# Designing a minibinder against a DUF1870 protein

The target is a DUF1870 domain-containing protein from Gammaproteobacteria.

Target sequence: MSWLNMNHVELQAIRKILMLEVTEAADVIGNGVSSSTWQSWESGSLAIPDEIQAEIYSLCQMRETLLGETFKELYDKNDGSFNAVGTLRFYSTLKAFLIDYPESNHLCWRLHQSVCSSLFAEGGDVELSTDTPLDKSKYIYKWFSFSTPEQLEHKRIEALINSK

Starting binder: SDKEKEIYIETGPGYTRFRVESSNGSVANVNIVIREDKTLKINVIKITRDDDDDDGDAEVINVTLEVKAKDDEDIEEIIELLIEYFAETV

Predicted starting complex, target first:
Amino acid sequence: MSWLNMNHVELQAIRKILMLEVTEAADVIGNGVSSSTWQSWESGSLAIPDEIQAEIYSLCQMRETLLGETFKELYDKNDGSFNAVGTLRFYSTLKAFLIDYPESNHLCWRLHQSVCSSLFAEGGDVELSTDTPLDKSKYIYKWFSFSTPEQLEHKRIEALINSK
Amino acid sequence: SDKEKEIYIETGPGYTRFRVESSNGSVANVNIVIREDKTLKINVIKITRDDDDDDGDAEVINVTLEVKAKDDEDIEEIIELLIEYFAETV
């Protein structure tokens, strides 16, 4: 497996897809490195540590699983009827996200934004709203409501195994 | 990264276990039991420490999951994937 050859442009692209500011990525992915260190990785002036590349790979695999499962749920058809979710609840702030997901964290908030934004932009039938009632029956709710550190590691391992 | 990693692997009938140790004291212990139906029971105990925190509490993660493999080649690929994952993240 050759996922350890991420270049500086790819790192920047992935950070932006995850909707993280530089300071946020340095903190929640970089384990508290300075924003200037993270910027050095994105500029190519400093090599990206192997552990950062591995964390990015696992985040990308989790994101892809979230997108795929949520997309399938939105577009499932049954004989002449549609049960797609037309509107996804979007959290513009971490504070709002933590009200519905009190055991979650900053990285999960940005991952949620990233997934919802891609479903809106690429899904065609998805709208985003801050006012949409929370639907606890949906895959995306269940995934994020159970995101303790142990549950996240479980999900990382599952995503890696399923991606092969 | 200034971390050095050591990996210890033991394989026997119906199991593989491995341990990854980082120079900062972080550790993952992974036990994999392989059933006859090719179900893997994977137990992970991971201890994470900060590089600069000599007195801080370590984060301890204990995870168990089961995965159905397609065949013996798939089992070997899953085990190799897990070793590589923990070698990079511990």

All structures and binding changes described here are computed predictions, not laboratory measurements.

## Round 1: I61N/L65I/Y85L

On the binder's fifth strand, I61 rests against target P149, E150 and E153, and L65 against H154 and I157. Y85, on the binder's helix, meets target L160. The variant is predicted to bind far more weakly than the incumbent, the best design so far, and cannot be placed reliably. Changing three hydrophobic contacts together probably spoils the fit, though no single substitution can be blamed.

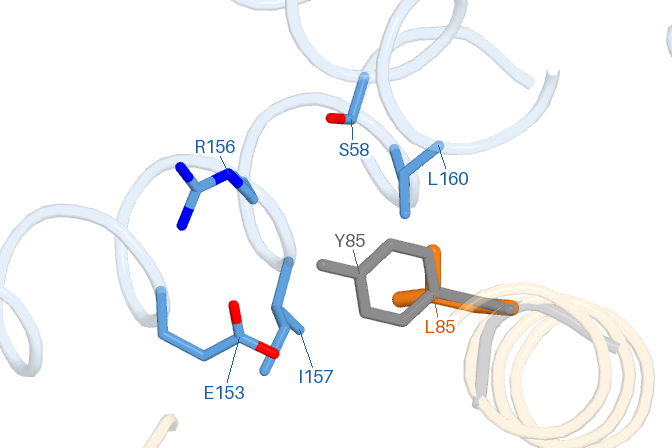
Y85L overlaid on the earlier pose near target R156, I157 and L160, with the old side chain gray, the new one orange and target residues blue. Each close-up shows one of several predicted models, with close polar atoms joined by dashes; the text follows the consensus of the predictions, so the two can differ.

## Round 2: I42W/I61N/V63Y

Binder I42, on the fourth strand, only grazes target I161. I61 and its strand neighbor V63 together cover target P149, E150, E153 and H154. The set is predicted to be very harmful, leaving no dependable binding arrangement. The aromatic rings may crowd the strands against the target's C-terminal helix, or asparagine may be too polar to replace I61.

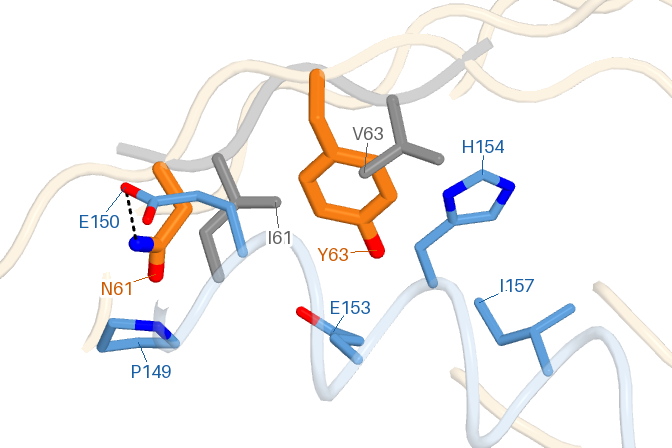
V63Y and I61N beside target P149, E150, E153 and H154.

## Round 3: V90L

V90, the binder's last residue, has no lasting contact with the target. Leucine is predicted to be harmless but no improvement, so the incumbent stays. It also stays clear of the target, presumably leaving its extra carbon nothing to bury.

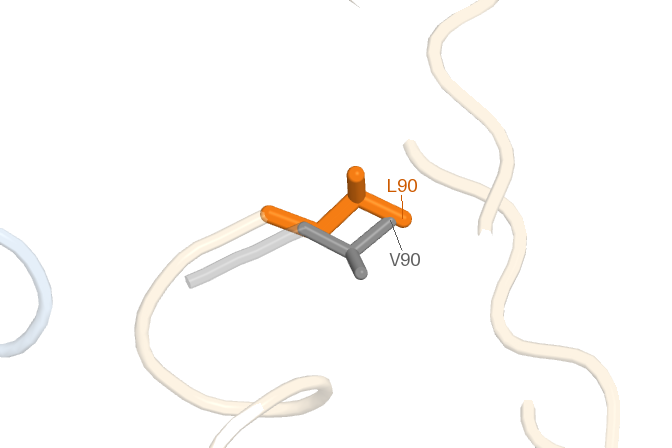
V90L, with no target residue close enough to be drawn.

## Round 4: I61T/V63A/F86H

Binder I61 and V63 cover the start of the target's C-terminal helix, while F86, on the binder's helix, leans on target I157. Predicted binding is far weaker, and the complex no longer takes a clear shape. Each replacement is smaller or more polar, so lost hydrophobic contact is a plausible shared cause.

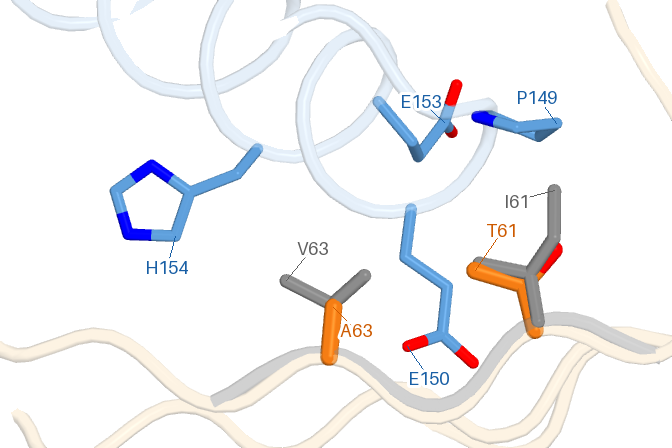
I61T and V63A overlaid on the earlier pose beside target P149, E150, E153 and H154.

## Round 5: I61M/V63Q

These two binder positions share contacts with target E150 and E153. The pair is predicted to be very harmful, and the binder's placement becomes uncertain. Although those target residues are acidic, their carbon stems offer a nonpolar surface, which may suit compact, branched side chains better than long, flexible ones.

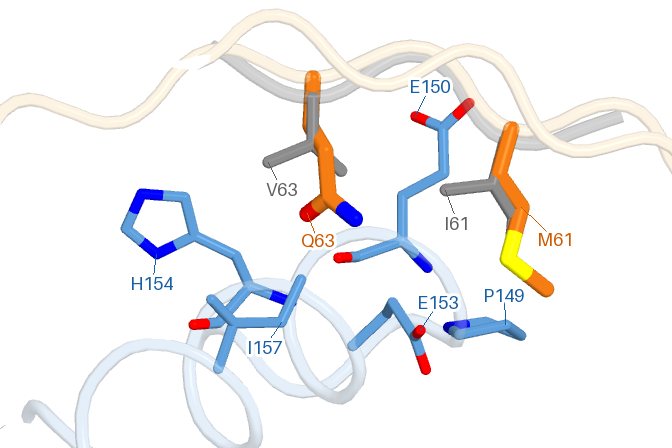
V63Q and I61M near target P149, E150, E153 and H154.

## Round 6: N62D/L65G/L82A

On the fifth strand, binder N62 makes a backbone hydrogen bond to target E150, and L65 touches target H154 and I157. L82, on the binder's helix, brushes target I157 and I161. This variant is predicted to bind far more weakly, with no trustworthy docked structure. Aspartate could repel E150, while removing two leucines could hollow out both the interface and the binder's core.

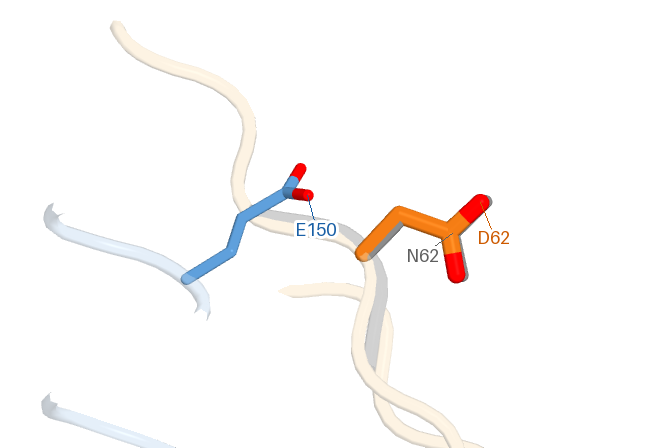
N62D overlaid on the earlier pose next to target E150.

## Round 7: E59R/N62K

Binder E59, on the fifth strand, skims target P149, and N62 has its backbone bond to target E150. Predicted binding is about unchanged, and the incumbent stands. R59 makes no persistent contact, and K62 only grazes E150. Positive charge near an acidic patch seems to offer little when no salt bridge forms.

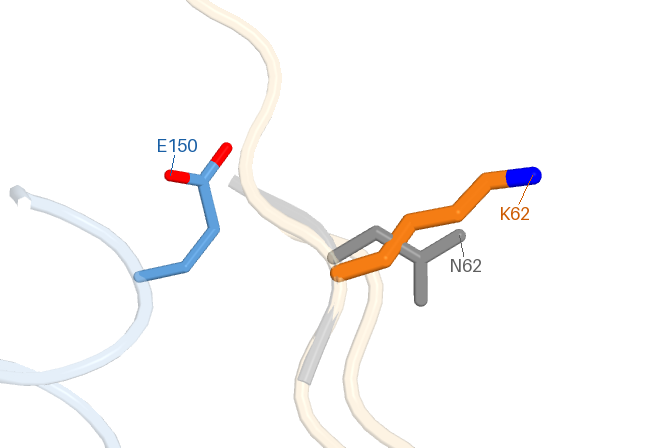
N62K beside target E150.

## Round 8: V60I/L81I

Binder V60, on the fifth strand, lightly touches target E150. L81, on the binder's helix, lies against target M1 and L160. The variant is predicted to bind more tightly and becomes the incumbent.

I60 remains marginal, and I81 keeps L160 but gives up M1. Binder S1 also loses a hydrogen bond to target E51, and binder E88 leaves target L4. These contacts do not explain the gain, and neither substitution can be credited alone.

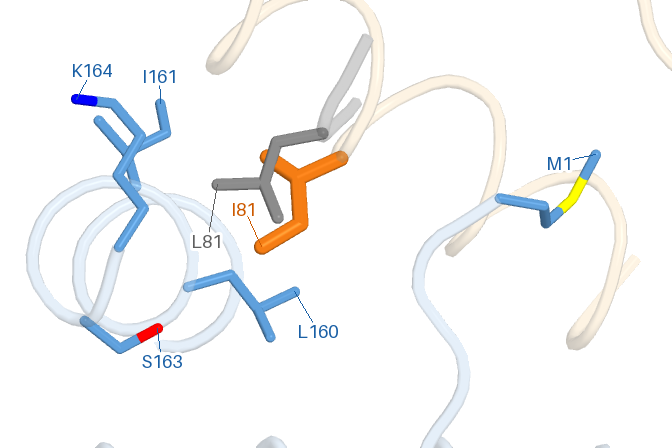
L81I among target M1, L160, I161 and K164.

## Round 9: E88L

E88, near the end of the binder's helix, presses against target D50, bringing two negative charges together. Leucine is predicted to be helpful and is carried forward.

L88 contacts target L4, D50 and A54. Elsewhere, binder V44 gains target I157, I81 gains K164, and Y85 gains A54. The substitution probably both relieves repulsion and covers a nonpolar patch, letting the helix settle against the target.

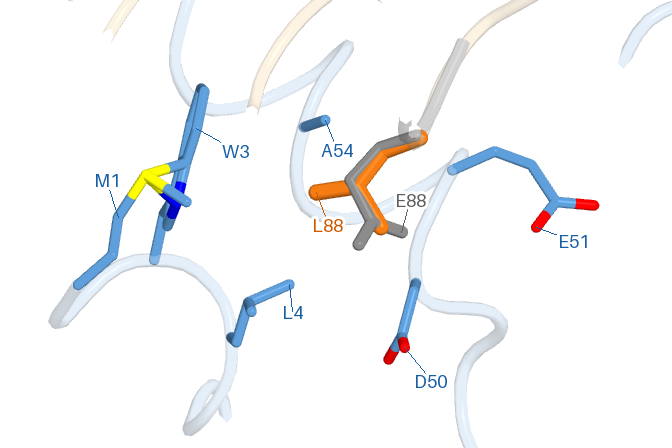
E88L near target W3, L4, D50 and A54.

## Round 10: E6K/R35E/E84M

Binder E6 and R35, on the first and third strands, have no regular target partners. E84, on the helix, touches target M1. The resulting design is predicted to bind more tightly, and the new incumbent takes all three substitutions.

M84 spreads across target M1, W3 and L4, although binder I81 loses target K164. K6 and E35 remain off the interface. Methionine plausibly suits the target's hydrophobic N-terminus better than glutamate, but the two charge reversals may contribute indirectly.

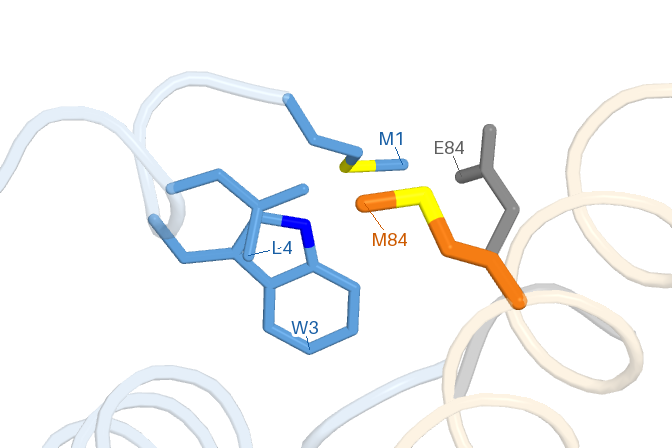
E84M beside target M1, W3 and L4.

## Round 11: I81S

In the incumbent, binder I81 now sits against target W3. With serine, the binder is predicted to bind more weakly, so isoleucine stays. S81 hardly reaches W3, while binder M84 loses target M1 and binder V63 loses target E150. A small polar side chain probably leaves the tryptophan poorly covered.

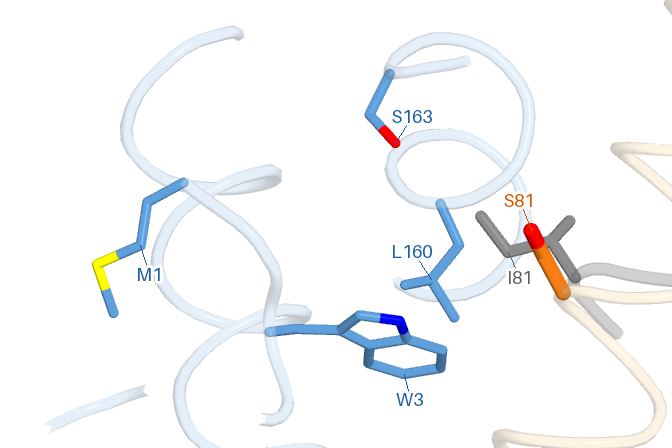
I81S near target M1, W3 and L160.

## Round 12: D74N

D74, on the binder's helix, forms a salt bridge with the target's last residue, K164. Asparagine is predicted to be harmless, though it does not displace the incumbent. N74 only brushes K164, but binder K70 gains a hydrogen bond to that residue's backbone and binder I81 regains contact with it. The exposed salt bridge may be worth little, or these contacts may compensate.

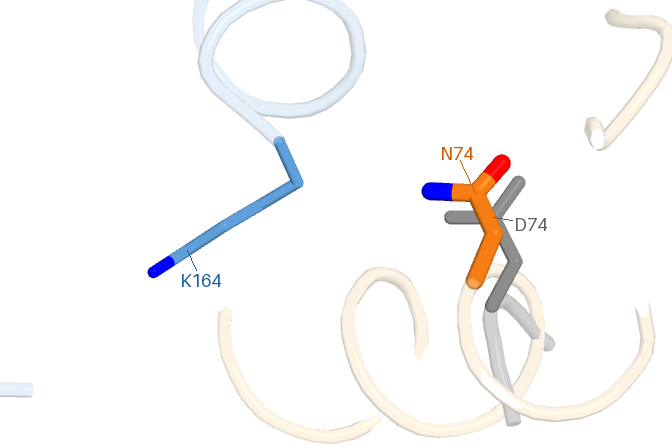
D74N next to target K164.

## Round 13: I78T

I78, on the binder's helix, nestles against target I161 and K164. This single substitution is predicted to be very harmful, and no reliable complex emerges. Threonine keeps isoleucine's branching but is shorter and carries a hydroxyl, suggesting that nonpolar bulk is needed here, for the interface or for the binder's own fold.

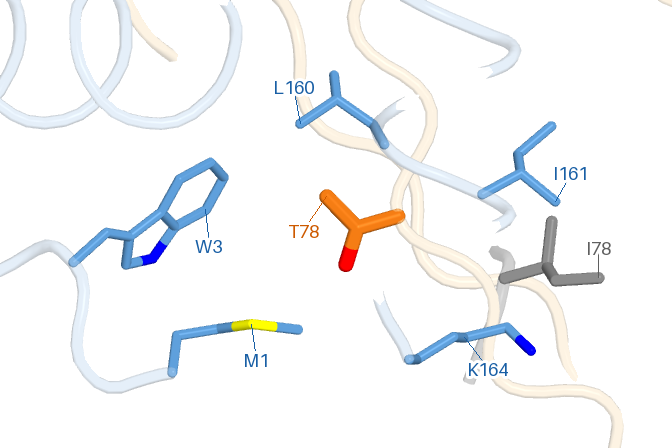
I78T overlaid on the earlier pose near target L160, I161 and K164.

## Round 14: E59K/I61L/L88I

Binder E59 just reaches target P149, I61 covers P149, E150 and E153, and L88 covers L4, D50 and A54. The set is predicted to be harmless, with no gain, and the incumbent is kept.

K59 points to no stable partner. L61 retains all of isoleucine's contacts, and I88 retains leucine's while adding target E51; binder V63 loses target E150. Positions 61 and 88 appear to accept either of these similarly sized, branched side chains.

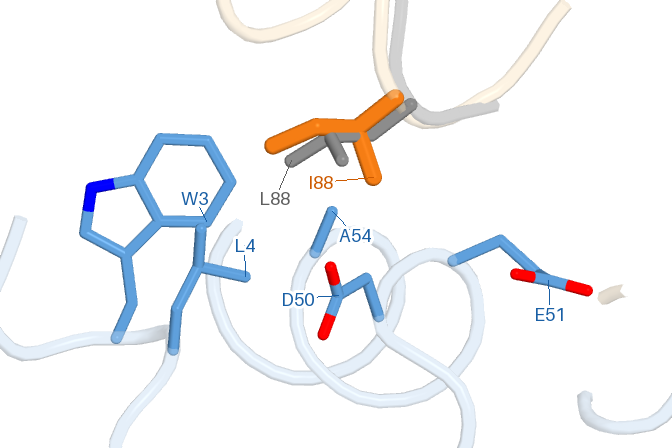
L88I near target L4, D50, E51 and A54.

## Round 15: D74W/E77P/F86L

All three sit on the binder's helix: D74 and E77 engage target K164, and F86 meets target I157. The variant is predicted to bind more weakly and is set aside.

W74 lies against K164, P77 scarcely touches it, and L86 falls away from the target. Binder Y85 loses target A54 and trades a hydrogen bond to E55 for one to E153. New contacts from binder T64 to target H154 and binder L82 to target I161 apparently do not compensate. Proline may distort the helix, or leucine may be too short to replace the ring.

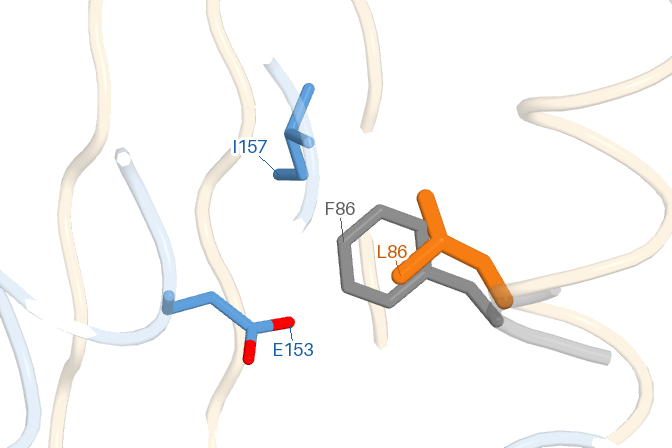
F86L near target E153 and I157.

## Round 16: L65F/I81G

Binder L65 touches target H154 and I157, and binder I81 covers target W3. Predicted binding is far weaker, and the incumbent remains.

F65 keeps both contacts and adds target I161, but G81 has no consistent contact. Binder V63 loses target E153, and binder Y85 loses target S58 and its hydrogen bond to E55. Glycine uncovers W3 and tends to destabilize helices, which fits the serine result, though the bulkier F65 may also disturb the fit.

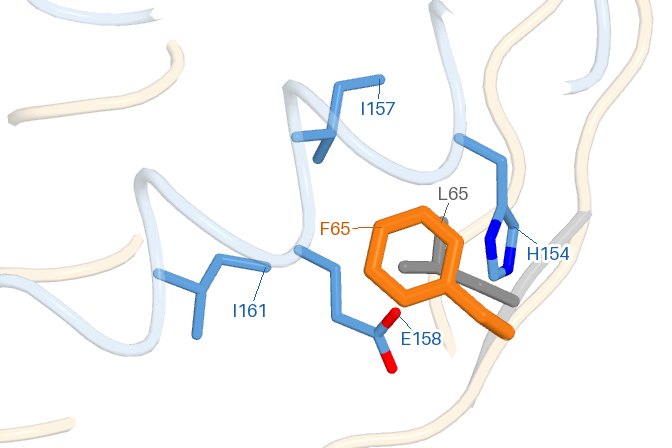
L65F among target H154, I157, E158 and I161.

## The final design

The best design comes from round 10 and carries E6K/R35E/V60I/L81I/E84M/E88L. It is predicted to bind far more tightly than the starting binder, with a confidently modelled interface.

Final binder: SDKEKKIYIETGPGYTRFRVESSNGSVANVNIVIEEDKTLKINVIKITRDDDDDDGDAEIINVTLEVKAKDDEDIEEIIEILIMYFALTV

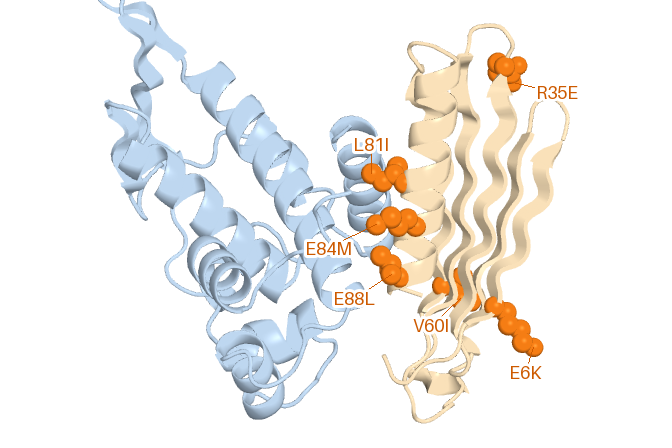
The final complex, with the target pale blue, the binder pale orange and side chains that differ from the start as orange spheres.

## What this target wants from a binder

The predictions favor hydrophobic coverage of the target's C-terminal helix, from P149 to I161. Binder I61, V63, L65 and V67 run along it, supported by V44, I78 and F86. Position 78 has the clearest need for nonpolar bulk, and position 61 accepts isoleucine or leucine. Keeping V63, L65 and F86 looks prudent, although they were only changed alongside other residues.

The predictions also favor nonpolar side chains facing target M1, W3, L4 and A54: isoleucine at binder position 81, leucine or isoleucine at 88, and probably methionine at 84. Binder Y85 links these regions, contacting target W3, A54, S58 and L160 and hydrogen bonding to E55 and R156.

Binder K46 forms a salt bridge with target E153, but its value is untested, and the one from binder D74 to target K164 appears dispensable. The changes to avoid are negative charge beside target D50, small polar residues at binder positions 78 and 81, and probably glycine or proline within the binder's helix.